# Editing a nanobody against a Clostridium spore coat protein

The target is a spore coat protein from an unclassified Clostridium, possibly just one domain of it: MSNEIAPQEAFGTHELISFKNVCLTKSVTMSPLISDQGLKAILEENINTEKRQITELKGLIEKAAACAASK

The starting nanobody, numbered sequentially along its chain: QVQLVESGGGLVQAGGSLRLSCAASGNISDDNYVGWYRQTPGSQRELVATITDFLTDDAGNTNYVDSVKGRFTISGDNAKNTVYLQMSSLKPEDTAVYYCNLIEIDDDGPEIYYYWGQGTQVTVSS

Backbone model:
């Protein structure tokens, strides 16, 4: 029996993913315009962190969706 | 290595239309961002439009700077590894060198790769 997230938590997770994707897209598309190396390094670290977090959140959603479909 | 070749620029009358193309060659990861940027002499390069994951079957998310919303459309063609910028209702203030940029984020590591085209001139006459 895997740990499932509640339907309300799944909805909240979808909203968080959407928000993080907007932030990620802004960070990624701004990064080619940044010439300061220190600022660019910070931005790139944030990009990688956001991508990892989005991937983890999507994994939780897939588990919730699979459980709902079996019912 | 990825190479980007822009085309489709030129001289056009105000109110006219142009379609810019950005053809990518080489191996491109599925986790990519493509944007059109523009620059006028004496100014910093600025973002115009973006499309995410243009190599996927899912519709990518597009975004536009306010000054071009409703006039410009960014789109992709996976089969041709090409991203387009359809420009309509062109104004003299749209005159600039337009650059395509591809950003790839490596799935296995923290590396982020940036590729720029050489740019294509768009000139809008009044």
């Amino acid at each position: 029996m895997s740990n499932e997230i509640a339907p309300q938590e799944a909805f909240g997770t979808h909203e968080l993913i959407s928000f993080k994707n907007v932030c990620l897209t802004k960070s990624v598309t701004m990064s080619p315009l940044i010439s300061d190396q220190g600022l660019k390094a910070i931005l790139e670290e944030n990009i990688n962190t956001e991508k990892r977090q989005i991937t983890e959140l999507k994994g939780l959603i897939e588990k919730a969706a699979a459980c709902a479909a079996s019912k | 290595q990825v190479q980007l070749v822009e085309s489709g620029g030129g001289l056009v009358q105000a109110g006219g239309s142009l379609r810019l193309s950005c053809a990518a060659s080489g191996n491109i990861s599925d986790d990519n961002y493509v944007g059109w940027y523009r620059q006028t002499p004496g100014s910093q390069r600025e973002l115009v439009a973006t499309i995410t994951d243009f190599l996927t079957d899912d519709a990518g998310n597009t975004n536009y700077v306010d000054s071009v919303k409703g006039r410009f459309t960014i789109s992709g063609d996976n089969a041709k590894n090409t991203v387009y910028l359809q420009m309509s209702s062109l104004k003299p203030e749209d005159t600039a060198v337009y650059y395509c940029n591809l950003i790839e984020i490596d799935d296995d590591g923290p590396e982020i790769y940036y590729y720029w085209g050489q740019g294509t001139q768009v000139t809008v006459s009044s």

Structures and outcomes here are computed rather than measured, with each edit's effect inferred from a prediction model's score for the interface.

## D31→Q + P110→S + Y114→W

This mutant is inferior to the starting design by the score. In the binder's CDR1, Q31 reduces a salt bridge with target K51 to a hydrogen bond. In CDR3, S110 loses a backbone hydrogen bond to target N48, though neighboring G109 picks one up. W114 keeps tyrosine's bond to target S31 but loses the bond to E44 and the packing against K40. Any of these could contribute.

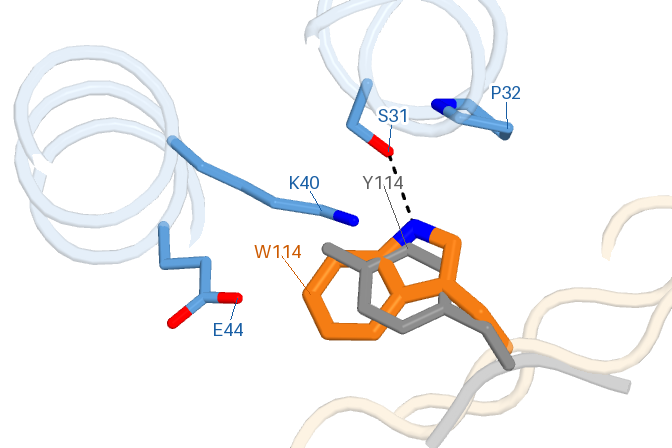
Y114→W beside target S31, P32, K40 and E44, with the old side chain gray, the new one orange and target residues blue. These views use one predicted model apiece and draw its polar contacts as dashes; the text goes by what most predictions agree on, which may be fewer bonds.

## T52→Q + I103→T + E111→A

By the score, this combination is superior, and it becomes the working design. Q52 in CDR2 only grazes target T25, as threonine did, and CDR3 position 111 has no lasting contact either way. The smaller T103 keeps target V28 but lets go of P32. Elsewhere, binder I105 gains packing on target I47, and binder W116 on L33. The surfaces may settle together better, but no single edit can claim the credit.

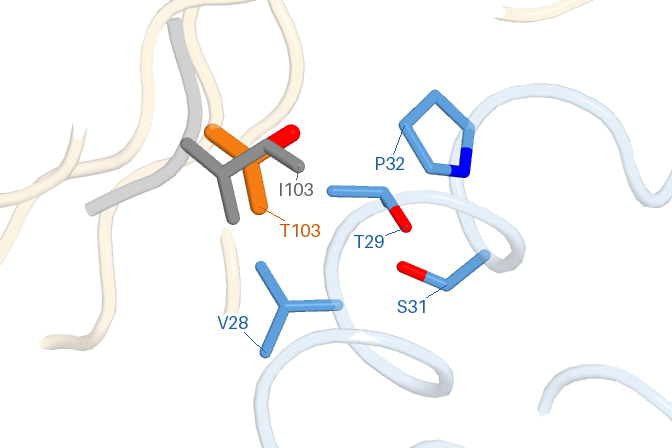
I103→T near target V28, T29, S31 and P32.

## Y33→L + T103→I + Y114→H

The result is far inferior to the working design, and the model cannot place the binder with confidence. Previously, Y33 in CDR1 lay against target T25 and V28, while Y114 hydrogen-bonded to target S31 and E44. Replacing both tyrosines may remove too much support, though there are no reliable new contacts to check.

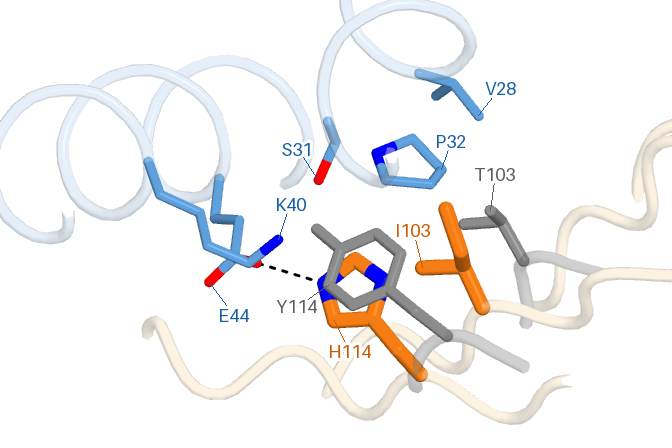
Y114→H and T103→I with target V28, S31, P32, K40 and E44.

## Y33→H + T56→I + T103→I

These edits give an inferior score. The smaller, more polar H33 holds target V28 but loses T25. Restoring I103 recovers packing on target P32, and CDR2 position 56 makes no stable contact before or after. Reduced coverage by residue 33 is a plausible cost, though it is not isolated here.

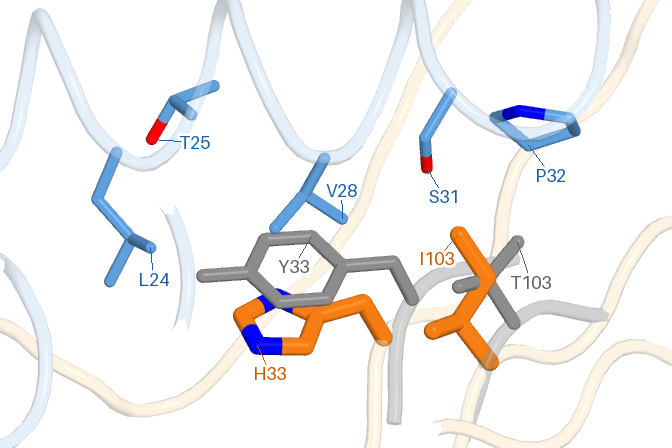
Y33→H and T103→I near target L24, T25, V28, S31 and P32.

## Y114→N

On its own, this edit is inferior by the score. Tyrosine packs against target S31, P32, K40 and E44 and hydrogen-bonds to S31 and E44, whereas asparagine merely brushes P32 and K40. Framework residue W116 also loses target L33. Asparagine can form hydrogen bonds, but it seems too short to reach these partners.

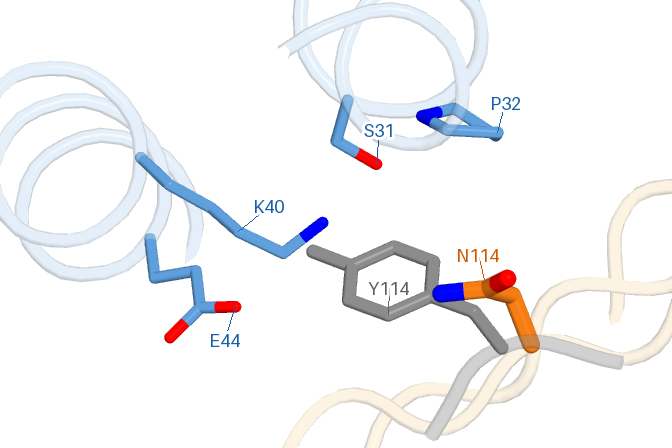
Y114→N facing target S31, P32, K40 and E44.

## Y33→S + N101→G + Y114→I

The score rates this mutant far inferior, and no trustworthy binding arrangement emerges. Both tyrosine rings are gone, as is the CDR3 side chain N101, which rested on target P32. Stripping so much contact surface probably explains the drop, but the edits cannot be weighed separately.

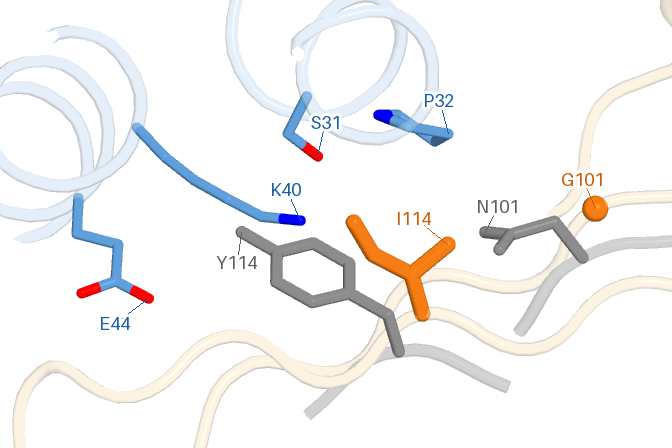
Y114→I and N101→G beside target S31, P32, K40 and E44.

## Y114→F

Removing just the hydroxyl makes the design far inferior by the score. The phenylalanine ring still lies on target S31 and P32, but both hydrogen bonds disappear, along with the packing on K40 and E44. The hydroxyl appears to secure the ring at the polar edge of this patch. The contacts do not explain why phenylalanine fares worse than asparagine.

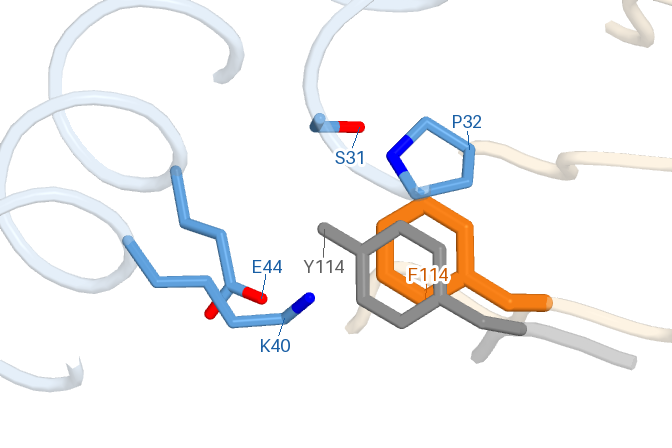
Y114→F with target S31, P32, K40 and E44.

## Y114→W

Tryptophan alone is inferior to tyrosine by the score. It preserves packing on target S31, P32, K40 and E44, and its ring NH offers a donor for the hydrogen bond to S31. The bond to E44 is missing, however. This suggests that a large ring is not enough, and that tyrosine's reach to both polar partners matters.

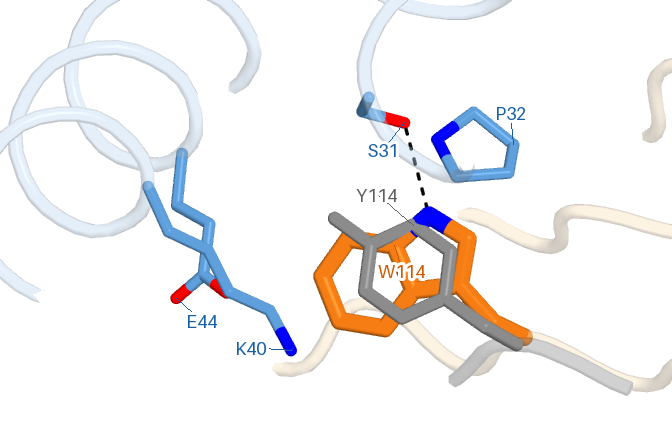
Y114→W among target S31, P32, K40 and E44.

## Y33→G + P110→I + I112→V

This mutant scores as far inferior, with its placement on the target uncertain. Glycine deletes the ring that covered target T25 and V28. The other edits alter CDR3, where P110 bonded through its backbone to target N48 and I112 lay against E44 and I47. Losing the ring while adding backbone flexibility may be costly, but that remains an inference.

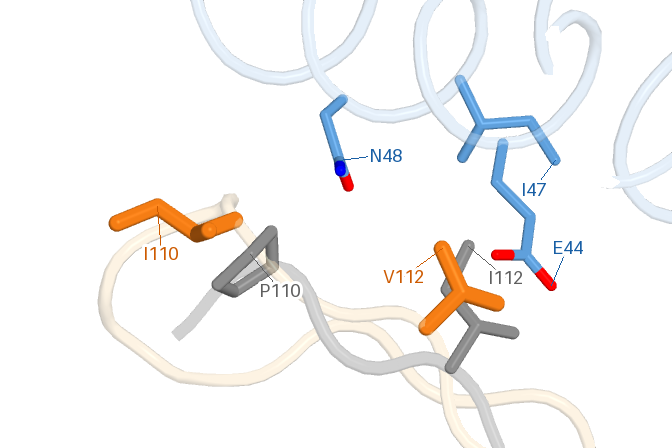
I112→V and P110→I near target E44, I47 and N48.

## Y33→F

This single edit is superior by the score and joins the working design. F33 keeps target T25 and V28 and adds L24, which tyrosine touched in the starting design. Binder Q52 gains a hydrogen bond to target N21, while binder I105 loses its packing on K51. This largely hydrophobic stretch of helix seems to suit a plain ring, and tyrosine had no hydrogen bond to the target to give up here.

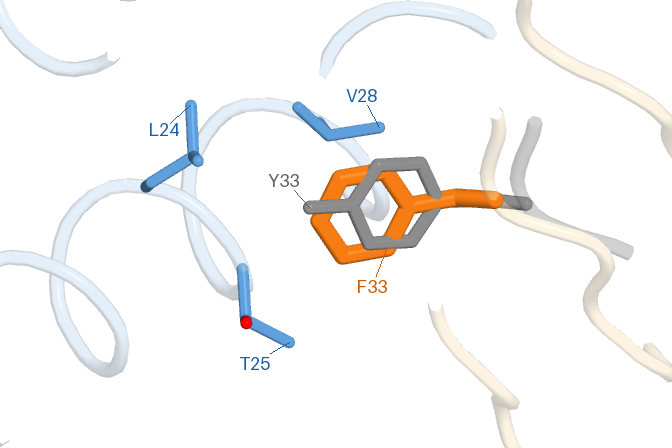
Y33→F against target L24, T25 and V28.

## Q52→L + I112→K + Y114→R

The combination is far inferior by the score. K112 and R114 both form salt bridges with target E44, and K112 also hydrogen-bonds to N48. But R114 loses target S31 and K40, and L52 can only pack against N21, where glutamine made a hydrogen bond. Binder N101, I105 and P110 lose their contacts with target P32, I47 and N48, respectively. The new charge pairs apparently cannot make up for the disrupted fit.

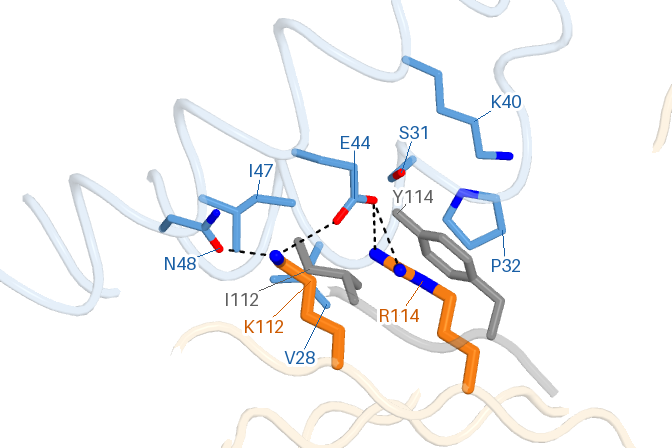
Y114→R and I112→K with target S31, P32, K40, E44, I47 and N48.

## D31→I + F33→L + Y114→H

A far inferior score follows these edits. I31 cannot form aspartate's salt bridge with target K51, L33 retains only target V28, and H114 holds target S31 and P32 without reaching K40 or E44. Binder Q52 also loses its bond to N21. In CDR2, F54 gains packing on target L24 and V28, and L55 a backbone bond to K58, but these seem insufficient compensation.

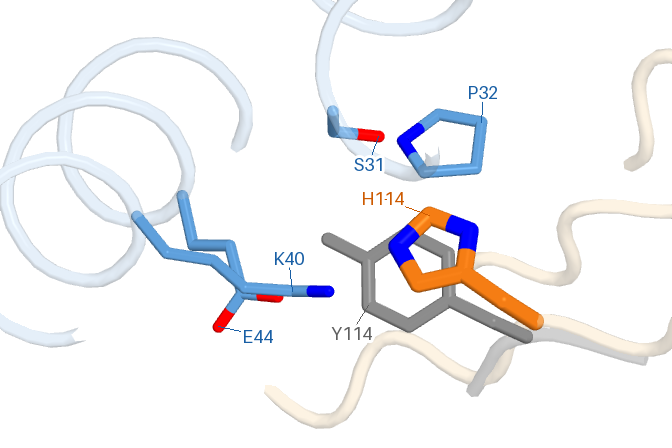
Y114→H beside target S31, P32, K40 and E44.

## D107→N

The score is essentially unchanged, so the edit is not kept. Neither aspartate nor asparagine at this CDR3 position makes a lasting contact with the target. Removing the negative charge appears to matter little in this version of the loop.

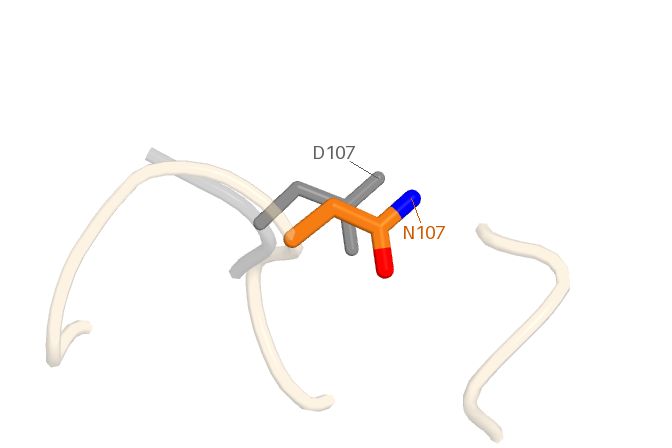
D107→N, with no target residue close enough to be drawn.

## D107→N + P110→A + I112→V

Together these edits are superior by the score, and all three enter the working design. N107 now hydrogen-bonds to both the side chain and backbone of target N48 and packs against K51. A110 gives up proline's backbone bond to N48, V112 preserves packing on target E44 and I47, and binder I105 regains K51.

Since D107→N did nothing alone, replacing the rigid proline, trimming residue 112, or both may let the loop bring asparagine's amide within reach.

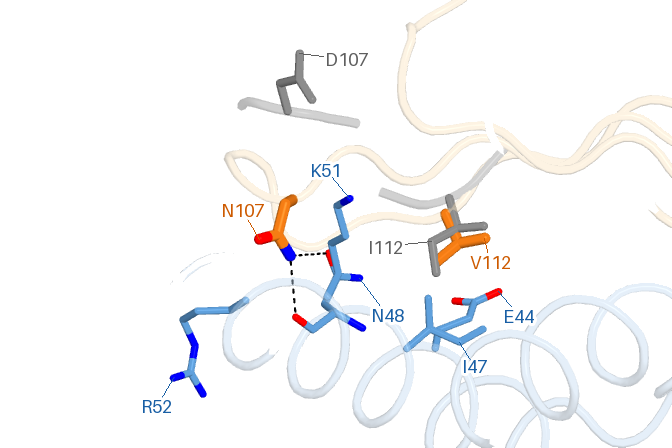
I112→V and D107→N near target E44, I47, N48, K51 and R52.

## Q52→N

Shortening this side chain is inferior by the score. Glutamine hydrogen-bonds to target N21, whereas asparagine has no consistent contact. Both carry the same amide, so the likely difference is reach: asparagine is one methylene shorter.

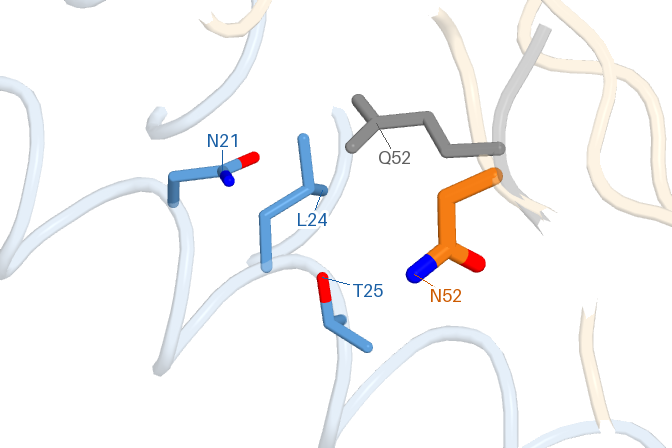
Q52→N near target N21, L24 and T25.

## F33→H + N107→E + A111→S

By the score, this mutant is far inferior. H33 keeps target V28 but loses L24 and T25. E107, which cannot donate hydrogen bonds as an amide does, loses target N48 and K51 and forms no salt bridge with that lysine. S111 only skims N48, as alanine did, and binder V112 loses target I47. Two separate patches suffer, and either could drive the decline.

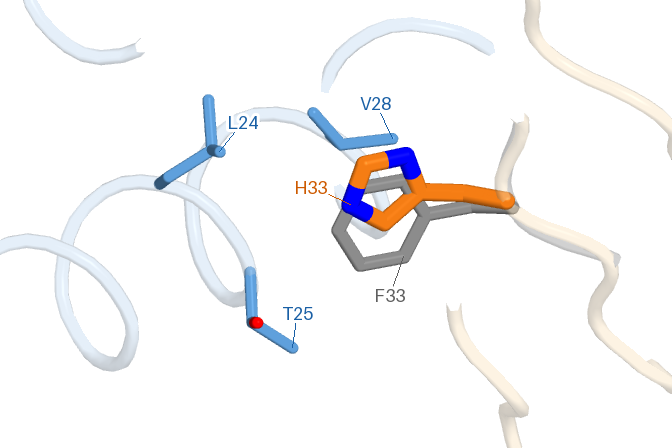
F33→H beside target L24, T25 and V28.

## T103→M + I105→L + Y114→W

These replacements prove far inferior by the score. M103 still packs on target V28, while L105 keeps K51 but loses I47. W114 reaches target V28 and I47 and hydrogen-bonds to E44, but gives up the S31 bond and the K40 contact. Binder N107 loses both bonds to N48, and framework R45 loses target L33. The added bulk may push the loop out of position.

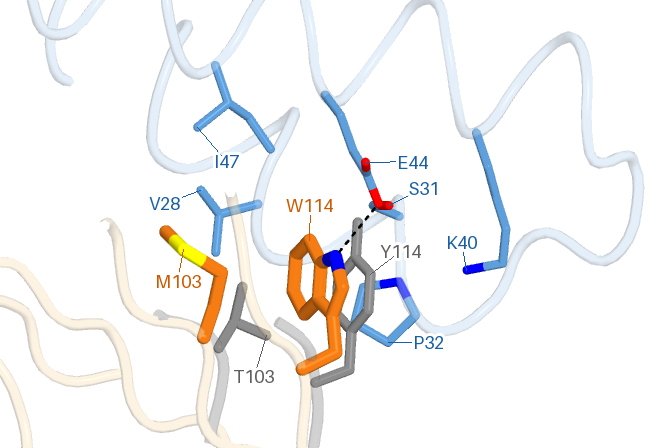
Y114→W and T103→M with target V28, S31, P32, K40, E44 and I47.

## T103→N + I105→K + Y114→H

The score puts this mutant far below the working design. N103 keeps target V28 and adds a hydrogen bond to K51, which binder F33 now touches too. However, K105 loses target I47 and puts a positive charge beside K51. H114 bonds to S31 but loses K40 and E44, and binder N107 leaves N48 and K51. The losses seem to outweigh the gains, though no one edit is isolated.

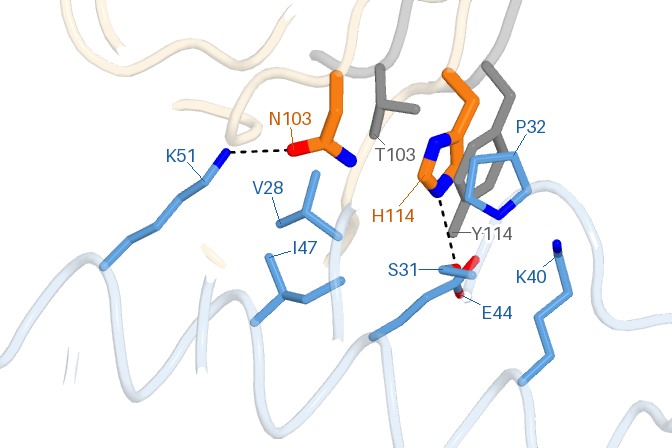
Y114→H and T103→N among target V28, S31, P32, K40, E44, I47 and K51.

## The final design

The best design carries Y33→F + T52→Q + I103→T + D107→N + P110→A + E111→A + I112→V. It is far superior to the start by the score, and its interface is predicted with confidence.

Its sequence: QVQLVESGGGLVQAGGSLRLSCAASGNISDDNFVGWYRQTPGSQRELVATIQDFLTDDAGNTNYVDSVKGRFTISGDNAKNTVYLQMSSLKPEDTAVYYCNLTEIDNDGAAVYYYWGQGTQVTVSS

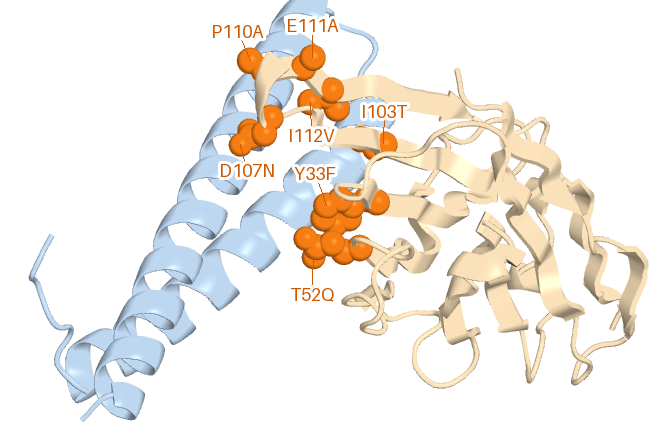
The whole final complex, with the target pale blue, the binder pale orange and side chains that differ from the start as orange spheres.

## What this target wants from a binder

The predictions most clearly favor tyrosine at binder position 114, packing across target S31, P32, K40 and E44 and hydrogen-bonding to both S31 and E44. At 33 they favor phenylalanine, covering target L24, T25 and V28. At 52, glutamine reaches target N21 where asparagine falls short.

Evidence for the rest of CDR3 comes from combined edits. The favored loop has a compact T103 on target V28, hydrophobic I105 and V112 around I47, and an N107 amide bonded to N48, which appears alongside A110 and V112.

The best model also retains binder D31's salt bridge with target K51. Binder Y37, R45, L47, T50, N101 and W116 cover target T29, P32 and L33, though none of these was tested alone.

The predictions argue against replacing Y114, even with another aromatic, and against smaller residues at 33, although those were only tried in combination. They also give no support to adding salt bridges with target E44 at the expense of the existing packing and hydrogen bonds.